# Designing a nanobody against a lysine-rich patch on a desulfoferrodoxin domain

The target is a desulfoferrodoxin ferrous iron-binding domain-containing protein. Desulfoferrodoxins are iron proteins best known for helping anaerobic microbes dispose of superoxide. The binder is a nanobody, a single antibody domain that makes most of its contacts through three loops, CDR1 to CDR3.

Every structure here is a computed model, and every verdict on binding is inferred from such models; nothing was measured.

Target sequence: MVTKTKQTIEACTEDIFCGVNMVEDPKQATDLEKKHLPIITAPKKVKKGECFEVTVEVGKLLKHPNEPGHFIQFIELYAGDTYLARMDFTAKTTCPVMKACVSLDHAHGKLRTFERCNLHGTWENDVDIEVIE
Starting binder: EVQLVESGGGLVQAGGSLRLSCAASGFTIRGSWATWYRQAPGKEREWVAAIDPDGTTYYADSVKGRFTISRDNSKNTVYLQMNSLKPEDTAVYYCNVFKLDGGGVTEDYWGQGTQVTVSS

A model of the two together, with the target as the first chain:
Amino acid sequence: MVTKTKQTIEACTEDIFCGVNMVEDPKQATDLEKKHLPIITAPKKVKKGECFEVTVEVGKLLKHPNEPGHFIQFIELYAGDTYLARMDFTAKTTCPVMKACVSLDHAHGKLRTFERCNLHGTWENDVDIEVIE
Amino acid sequence: EVQLVESGGGLVQAGGSLRLSCAASGFTIRGSWATWYRQAPGKEREWVAAIDPDGTTYYADSVKGRFTISRDNSKNTVYLQMNSLKPEDTAVYYCNVFKLDGGGVTEDYWGQGTQVTVSS
């Protein structure tokens, strides 16, 4: 289990993604955190150069509103610091789920995701991923 | 060998009740998140209710006060008690059970669905 510590602005000056909301422990998350945590589904190990699917879903733990005044605006996906994909959503019309076919030729250590709620800011999550020959 | 099997669906008159079961085999539901979804013909799959590893329950506004999700770890089964059923509750009901490791899903299983039809 990976435990993440919430950061203050002063404590996170070395992280280029400083100030983004995160959930320390999904099992003890608040309702707000459960609604916003972007959940990553991906293989733990992938073969270099082969495509694999990554799914990122907001509202998997607890449903997030999807109305013009309150919705998930986008999901972004990174391998380490390398940008992979982004999906923008339209309130009511699109559900906050992104699926991307990804191929990695370098070890990055982590898949990282960010999502933006128009009322509650930007939220991040990550999982470990291993690239094998 | 991993299976989730939904049962308990059927035809019922409006105002009636049904209890759905989602029985797991080949893995243990203890410590899992469980969610019921439903899908009516021609519509998108709709999140209905969830229960977290600690037993805290959550409901869509459309079913609050009428539906109750529960889990019995000794029977390796998730339930959805549906009371005061309405014609708009007509759908195929699906059970999803998953586990988290850090920020990612490690086990994610779906049942085949059970039909619920509510006649007026």

Residues are numbered sequentially along each chain. The site on the target combines a strand (I39, I40, T41), a stretch around N125 to V127, a short helix carrying D31 and K34, and loops holding P26, K27, K44 and the run from K60 to K63. It is greasy in places and rich in positive charge.

In the starting model, the binder's CDR3 does much of the work. F98 and L100 cover nonpolar surface around L61, V105 pairs backbone to backbone with I40, and D101 and D108 form salt bridges with K44 and K60. D52 and Y58 in CDR2 both reach K34, while W33 and W47 add aromatic surface. Each round below edits the parent sequence, meaning the best design so far.

## Round 1: F98 and V105

The likely effect of F to Y at position 98 together with V to L at position 105 is that binding gets much weaker. The parent sequence stays as it was.

Both residues sit in CDR3. F98 lies against the target's K60 and L61, and V105 touches K60 while pairing with I40. The model finds no trustworthy placement for the double variant. Tyrosine adds a polar hydroxyl and leucine changes the side chain's shape, so either could disturb a snug fit, but the pair can't be separated.

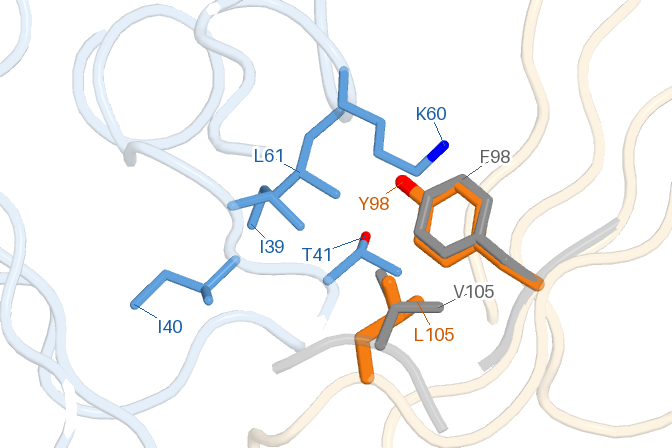
F98Y and V105L in orange, laid onto the earlier pose with the old side chains in gray, near I39, I40, T41, K60 and L61 of the target in blue. In every panel, a dashed line is a polar contact in that particular model; a bond that most other predictions lack is treated as absent in the text.

## Round 2: D52

Predicted affinity for the target after D to W at position 52: reduced. The parent sequence is kept.

In CDR2, D52 forms a salt bridge with the target's K34. W52 instead lies across K27, K34 and L61. Its neighbors shift too: W33 trades K34 for K27, and L100 loses L61. The new ring brings plenty of contact, but its bulk probably crowds residues that were already well placed.

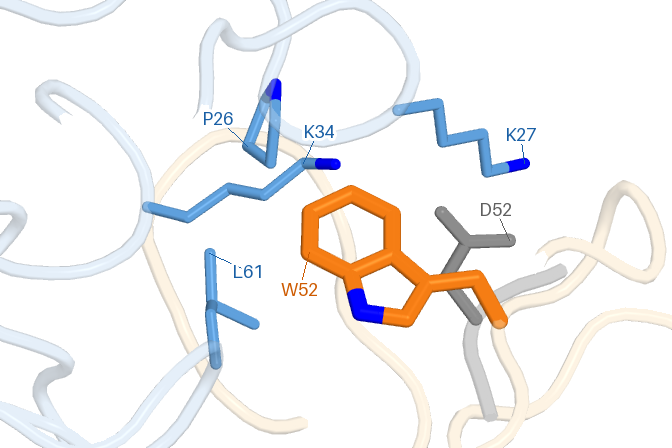
D52W beside the target's P26, K27, K34 and L61.

## Round 3: G102 and G104

G to D at position 102 with G to R at position 104 was evaluated for its effect on binding to the target, and the predicted call is unfavorable. Neither edit is carried forward.

These CDR3 glycines make only slight contact in the parent. R104 gains a great deal: its side chain hydrogen-bonds to the backbone of A42, P43 and D128 and lies against K44 and V127. D102 comes near N125, D126 and V127. The binder's G103 also gains a backbone pairing with I40, and V105 reaches I39. More contacts do not mean a better prediction here. One possible reason is that each new charge lands near a like one, R104 by K44 and D102 by D126.

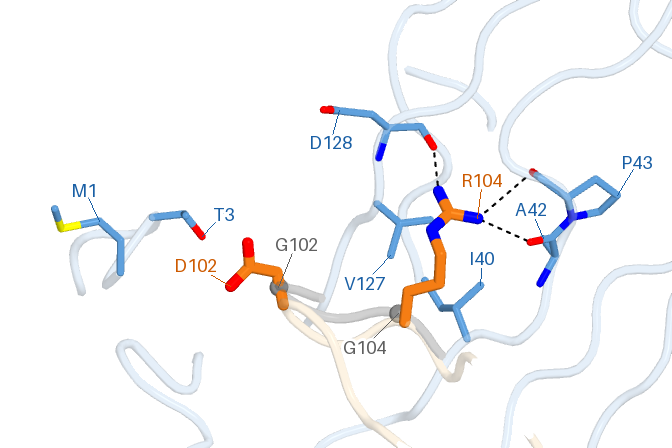
G102D and G104R with the target's M1, T3, I40, A42, P43, V127 and D128.

## Round 4: T35

Upon T to D at position 35, the complex with the target is predicted to form far less readily. The parent sequence keeps its threonine.

T35, in CDR1, only grazes the target's K60. An acid near a lysine might look attractive, yet the model no longer settles on a dependable pose. The contacts don't explain a loss this large. Trouble within the binder itself is possible, but that is a guess.

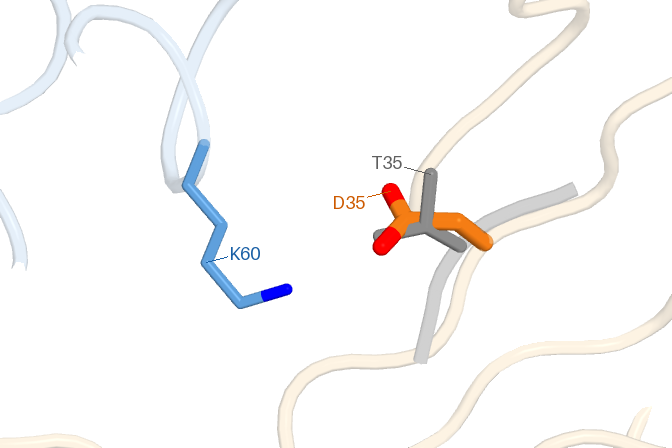
T35D and the nearby target residue K60.

## Round 5: V105

The complex between the target and the V to I variant at position 105 is predicted to bind more tightly than the running best. I105 joins the parent sequence.

V105 already pairs with I40 and touches K60. I105 keeps both contacts, adds I39 and T41, and gains a backbone pairing with A42. The salt bridge between the binder's D52 and K34 disappears from the model, evidently without spoiling the result. Isoleucine is slightly larger than valine and equally nonpolar, so it probably fills the space beside this strand more completely.

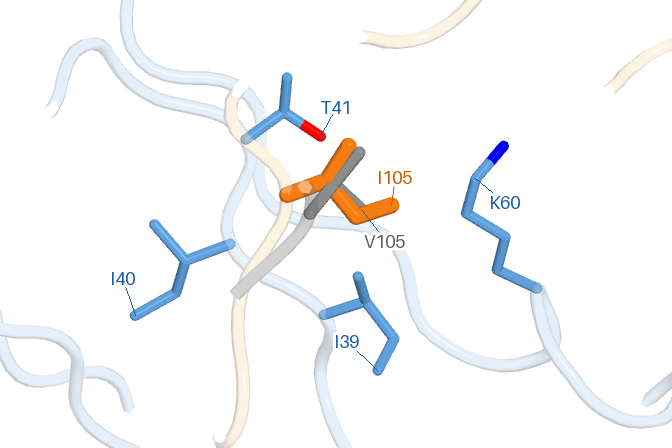
V105I against the target's I39, I40, T41 and K60.

## Round 6: W33 and G104

The likely effect of W to L at position 33 plus G to W at position 104 is that binding gets much weaker. The parent sequence, with I105, is unchanged.

W33 in CDR1 covers the target's K34 and L61, while G104 in CDR3 just brushes I40 and V127. The edits remove a broad aromatic ring from one place and put one in another, and the model gives no reliable pose. Leucine offers less surface than tryptophan, and position 104 may lack room for such bulk. The round can't say which matters more.

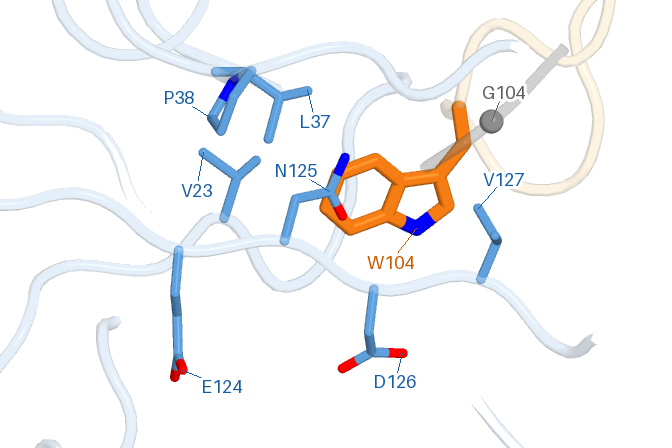
G104W laid onto the earlier pose, near the target's V23, L37, P38, E124, N125, D126 and V127.

## Round 7: F98 and D108

Predicted affinity for the target after F to V at position 98 and D to N at position 108: greatly reduced. Both original residues remain.

F98 rests on the target's K60 and L61, and D108 forms a salt bridge with K60. Valine is smaller and has no ring; asparagine has no charge to pair with the lysine. Both changes plausibly weaken the hold around K60, but with no credible pose for the variant, their shares stay unknown.

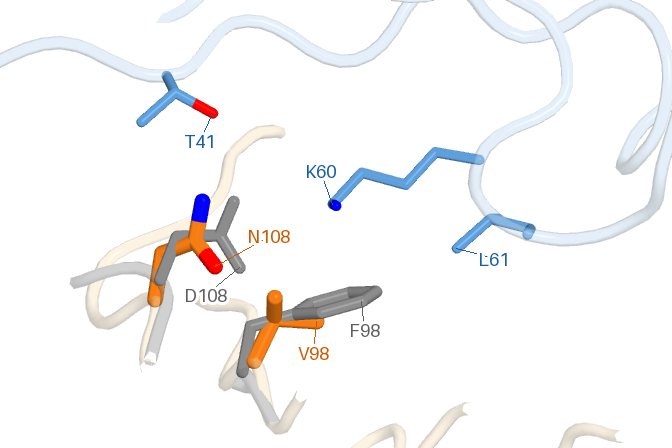
F98V and D108N laid onto the earlier pose, with the target's T41, K60 and L61.

## Round 8: N96 and D108

N to D at position 96 with D to M at position 108 was evaluated for its effect on binding to the target, and the predicted call is strongly unfavorable. The parent sequence stands.

Both CDR3 residues address K60 in the parent, N96 through a hydrogen bond and D108 through a salt bridge. The edits move the negative charge from one position to the other. On charge alone D96 might suit K60, yet the model cannot place the variant with confidence. Losing the acid at 108 may hurt, though the pairing leaves that open.

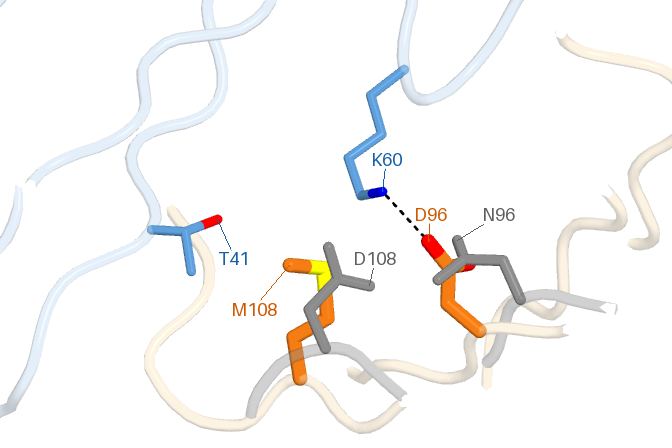
N96D and D108M around the target's T41 and K60.

## Round 9: D52 and Y58

Upon D to E at position 52 and Y to F at position 58, the complex with the target is predicted to form less readily. Neither edit is kept.

E52 restores a salt bridge with K34, where the parent's D52 now makes only slight contact. F58 still covers K34 and L62 but loses the hydrogen bond Y58 made to K34. Around them, W33 moves from K34 to K27, L100 swaps L61 for P26, and I105 lets go of T41. The missing polar group at 58 may contribute, though the effects of the two edits can't be split.

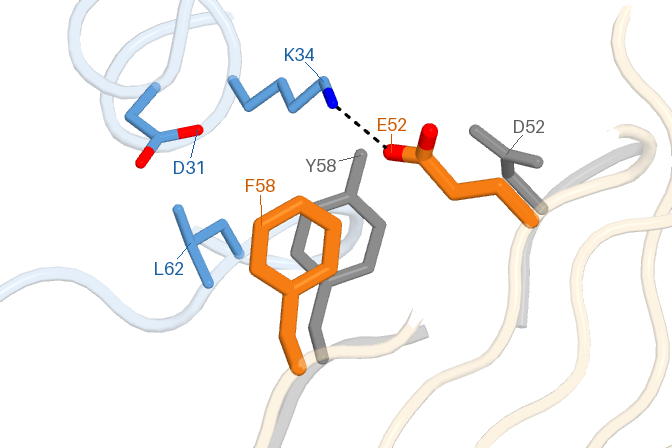
D52E and Y58F beside the target's D31, K34 and L62.

## Round 10: D101 and I105

The complex between the target and the variant with D to T at position 101 and I to Y at position 105 is predicted to bind far less tightly than the running best. D101 and I105 stay.

D101 forms a salt bridge with the target's K44, and I105 lies along I39, T41 and K60 while pairing with I40 and A42. Threonine has no charge to offer K44, and tyrosine is larger and more polar than isoleucine. Either could be costly; no firm pose emerges to help decide.

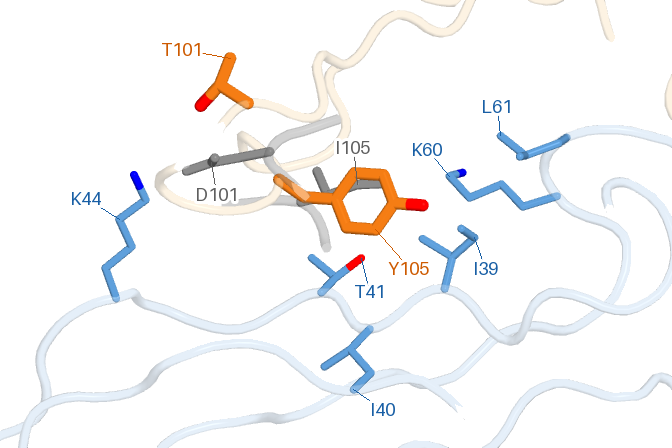
D101T and I105Y laid onto the earlier pose, with the target's I39, I40, T41, K44, K60 and L61.

## Round 11: N96 and L100

The likely effect of N to F at position 96 combined with L to H at position 100 is that binding gets much weaker. The parent sequence is retained.

N96 hydrogen-bonds to the target's K60, and L100 covers I39 and L61. Phenylalanine's side chain cannot make that hydrogen bond, and histidine is a more polar partner for a greasy surface. Both substitutions look mismatched, but the model yields no solid pose and the round does not isolate either one.

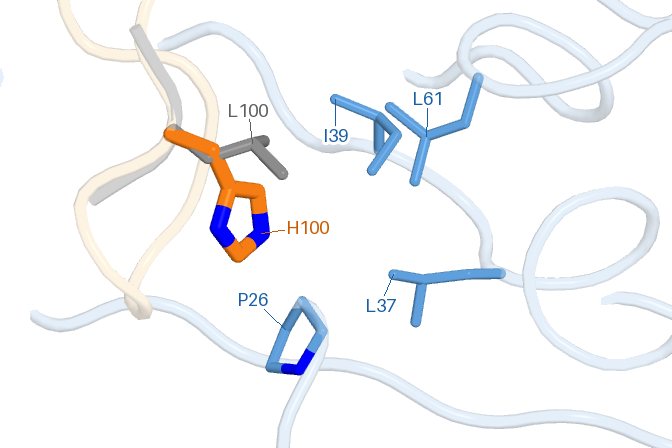
L100H laid onto the earlier pose, near the target's P26, L37, I39 and L61.

## Round 12: Y58 and T106

Predicted affinity for the target after Y to D at position 58 and T to Q at position 106: improved. Both edits enter the parent sequence.

Y58 reached K34 with a hydrogen bond; D58 makes a salt bridge with it and still touches L62, despite sitting near the target's negatively charged D31. Q106 stays against K44, as T106 did. Elsewhere, W33 shifts from K34 to P26 and K27, and W47's side chain hydrogen-bonds to the backbone of K60, while L100 loses L61 and I105 loses T41. An acid facing K34 is a sensible candidate for the gain, but Q106 could share in it.

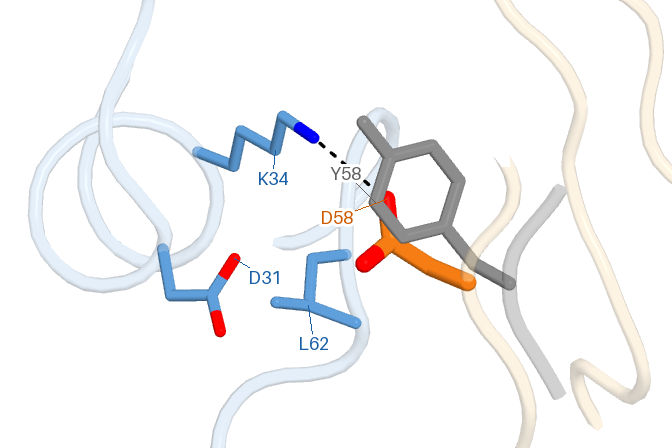
Y58D with the target's D31, K34 and L62.

## Round 13: I105

I to Y at position 105 was evaluated for its effect on binding to the target, and the predicted call is strongly unfavorable. I105 remains in the parent sequence.

I105 touches I39 and K60 and pairs with I40. Y105 gives all of that up, moving to A42, P43, K44 and V127 and hydrogen-bonding to the backbone of P43. D108 regains its salt bridge with K60, which doesn't rescue the prediction. Tyrosine is probably too large and polar for isoleucine's place.

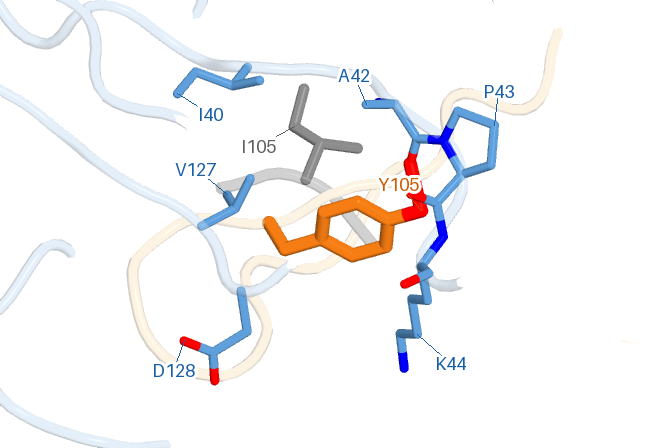
I105Y in its own pose, with the earlier binder laid over it, near the target's I40, A42, P43, K44, V127 and D128.

## Round 14: F98

Upon F to E at position 98, the complex with the target is predicted to form far less readily. The parent sequence keeps F98.

F98 covers K60 and L61. Glutamate could in principle attract the lysine, but it replaces a nonpolar ring with a charged chain, a poor match for L61. The model finds no convincing pose, and this time a single edit is responsible.

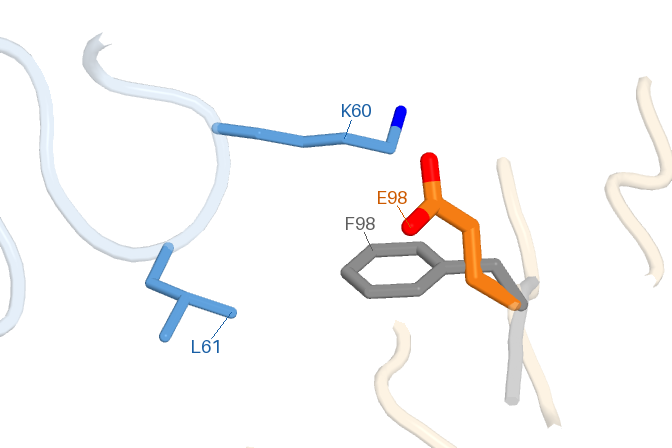
F98E laid onto the earlier pose, beside the target's K60 and L61.

## Round 15: G103

The complex between the target and the G to S variant at position 103 is predicted to bind about as tightly as the running best. The parent sequence keeps its glycine.

G103 pairs through its backbone with I40 and N125. S103 keeps the N125 link and adds side-chain hydrogen bonds to N125 and the backbone of D126, but loses the I40 pairing. I105 regains T41 and A42 and D108 regains K60, while W47 drops its bond to K60's backbone. Gains and losses may simply cancel.

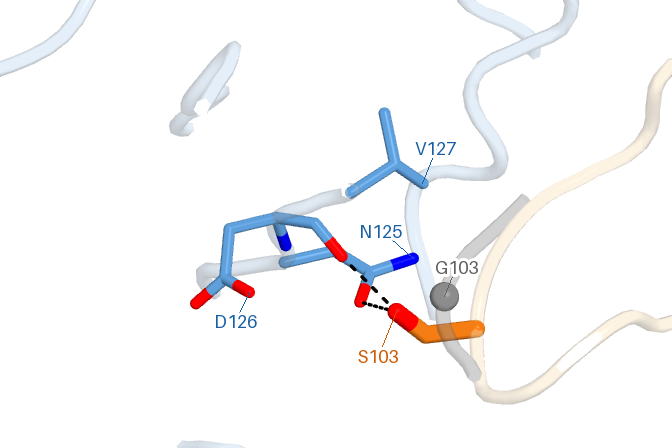
G103S near the target's N125, D126 and V127.

## Round 16: D52 and D54

The likely effect of D to N at position 52 and D to E at position 54 is that binding gets stronger. Both edits are carried into the parent sequence.

In the parent, these CDR2 aspartates make only slight contact with K27, and D54 also with Q28. N52's side chain hydrogen-bonds to the backbone of K27, and E54 lies against K27 and hydrogen-bonds to Q28. E54's longer side chain probably helps it reach, while keeping a negative charge beside a lysine. The two edits arrive together, so neither can claim the gain.

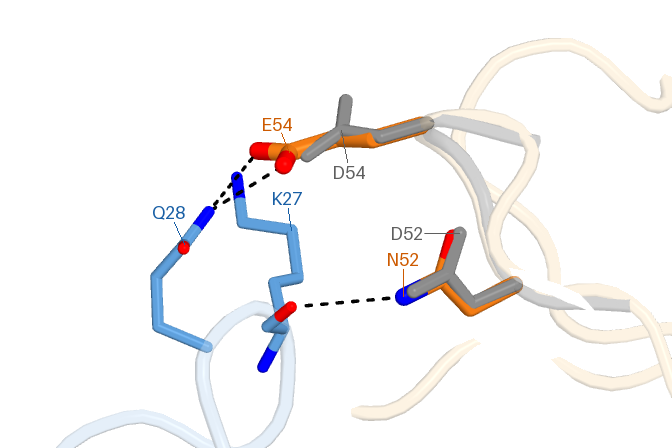
D52N and D54E with the target's K27 and Q28.

## The best design

The best design is the parent sequence after round 16. It carries D52N, D54E, Y58D, V105I and T106Q, and is predicted to bind far better than the starting binder.

Final binder: EVQLVESGGGLVQAGGSLRLSCAASGFTIRGSWATWYRQAPGKEREWVAAINPEGTTDYADSVKGRFTISRDNSKNTVYLQMNSLKPEDTAVYYCNVFKLDGGGIQEDYWGQGTQVTVSS

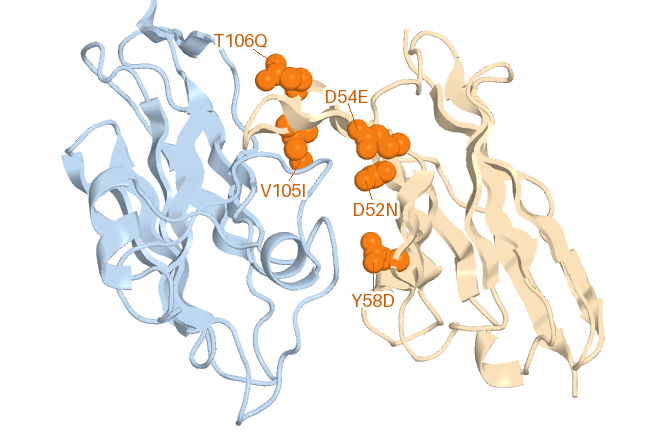
The whole final complex, with the target in pale blue, the binder in pale orange and the side chains that differ from the start as orange spheres.

## What this target wants from a binder

The predictions favor a nonpolar core in CDR3. Position 105 has the clearest evidence: isoleucine beats valine and tyrosine fails badly, each as a single edit, while leucine failed only in company. At 98, keep phenylalanine. Glutamate fails alone, and tyrosine and valine fared no better in pairs. L100 and W33 also supply nonpolar surface, though their replacements were tested only alongside other edits.

Around that core, the lysines reward polar and acidic partners, provided the position suits them. Aspartate at 58 faces K34, and asparagine at 52 with glutamate at 54 engages K27 and Q28, all with shared credit. D101 opposite K44 and N96 near K60 are worth keeping, but neither was tested alone. The same goes for D108, whose salt bridge with K60 comes and goes between models.

What to avoid is bulk at 52, an acid at 35 and, more tentatively, large or charged side chains at 102 and 104. Position 103 tolerates serine without benefit. Above all, a longer list of contacts is no guarantee: tryptophan at 52 and arginine at 104 both gained contacts in designs predicted to bind less well.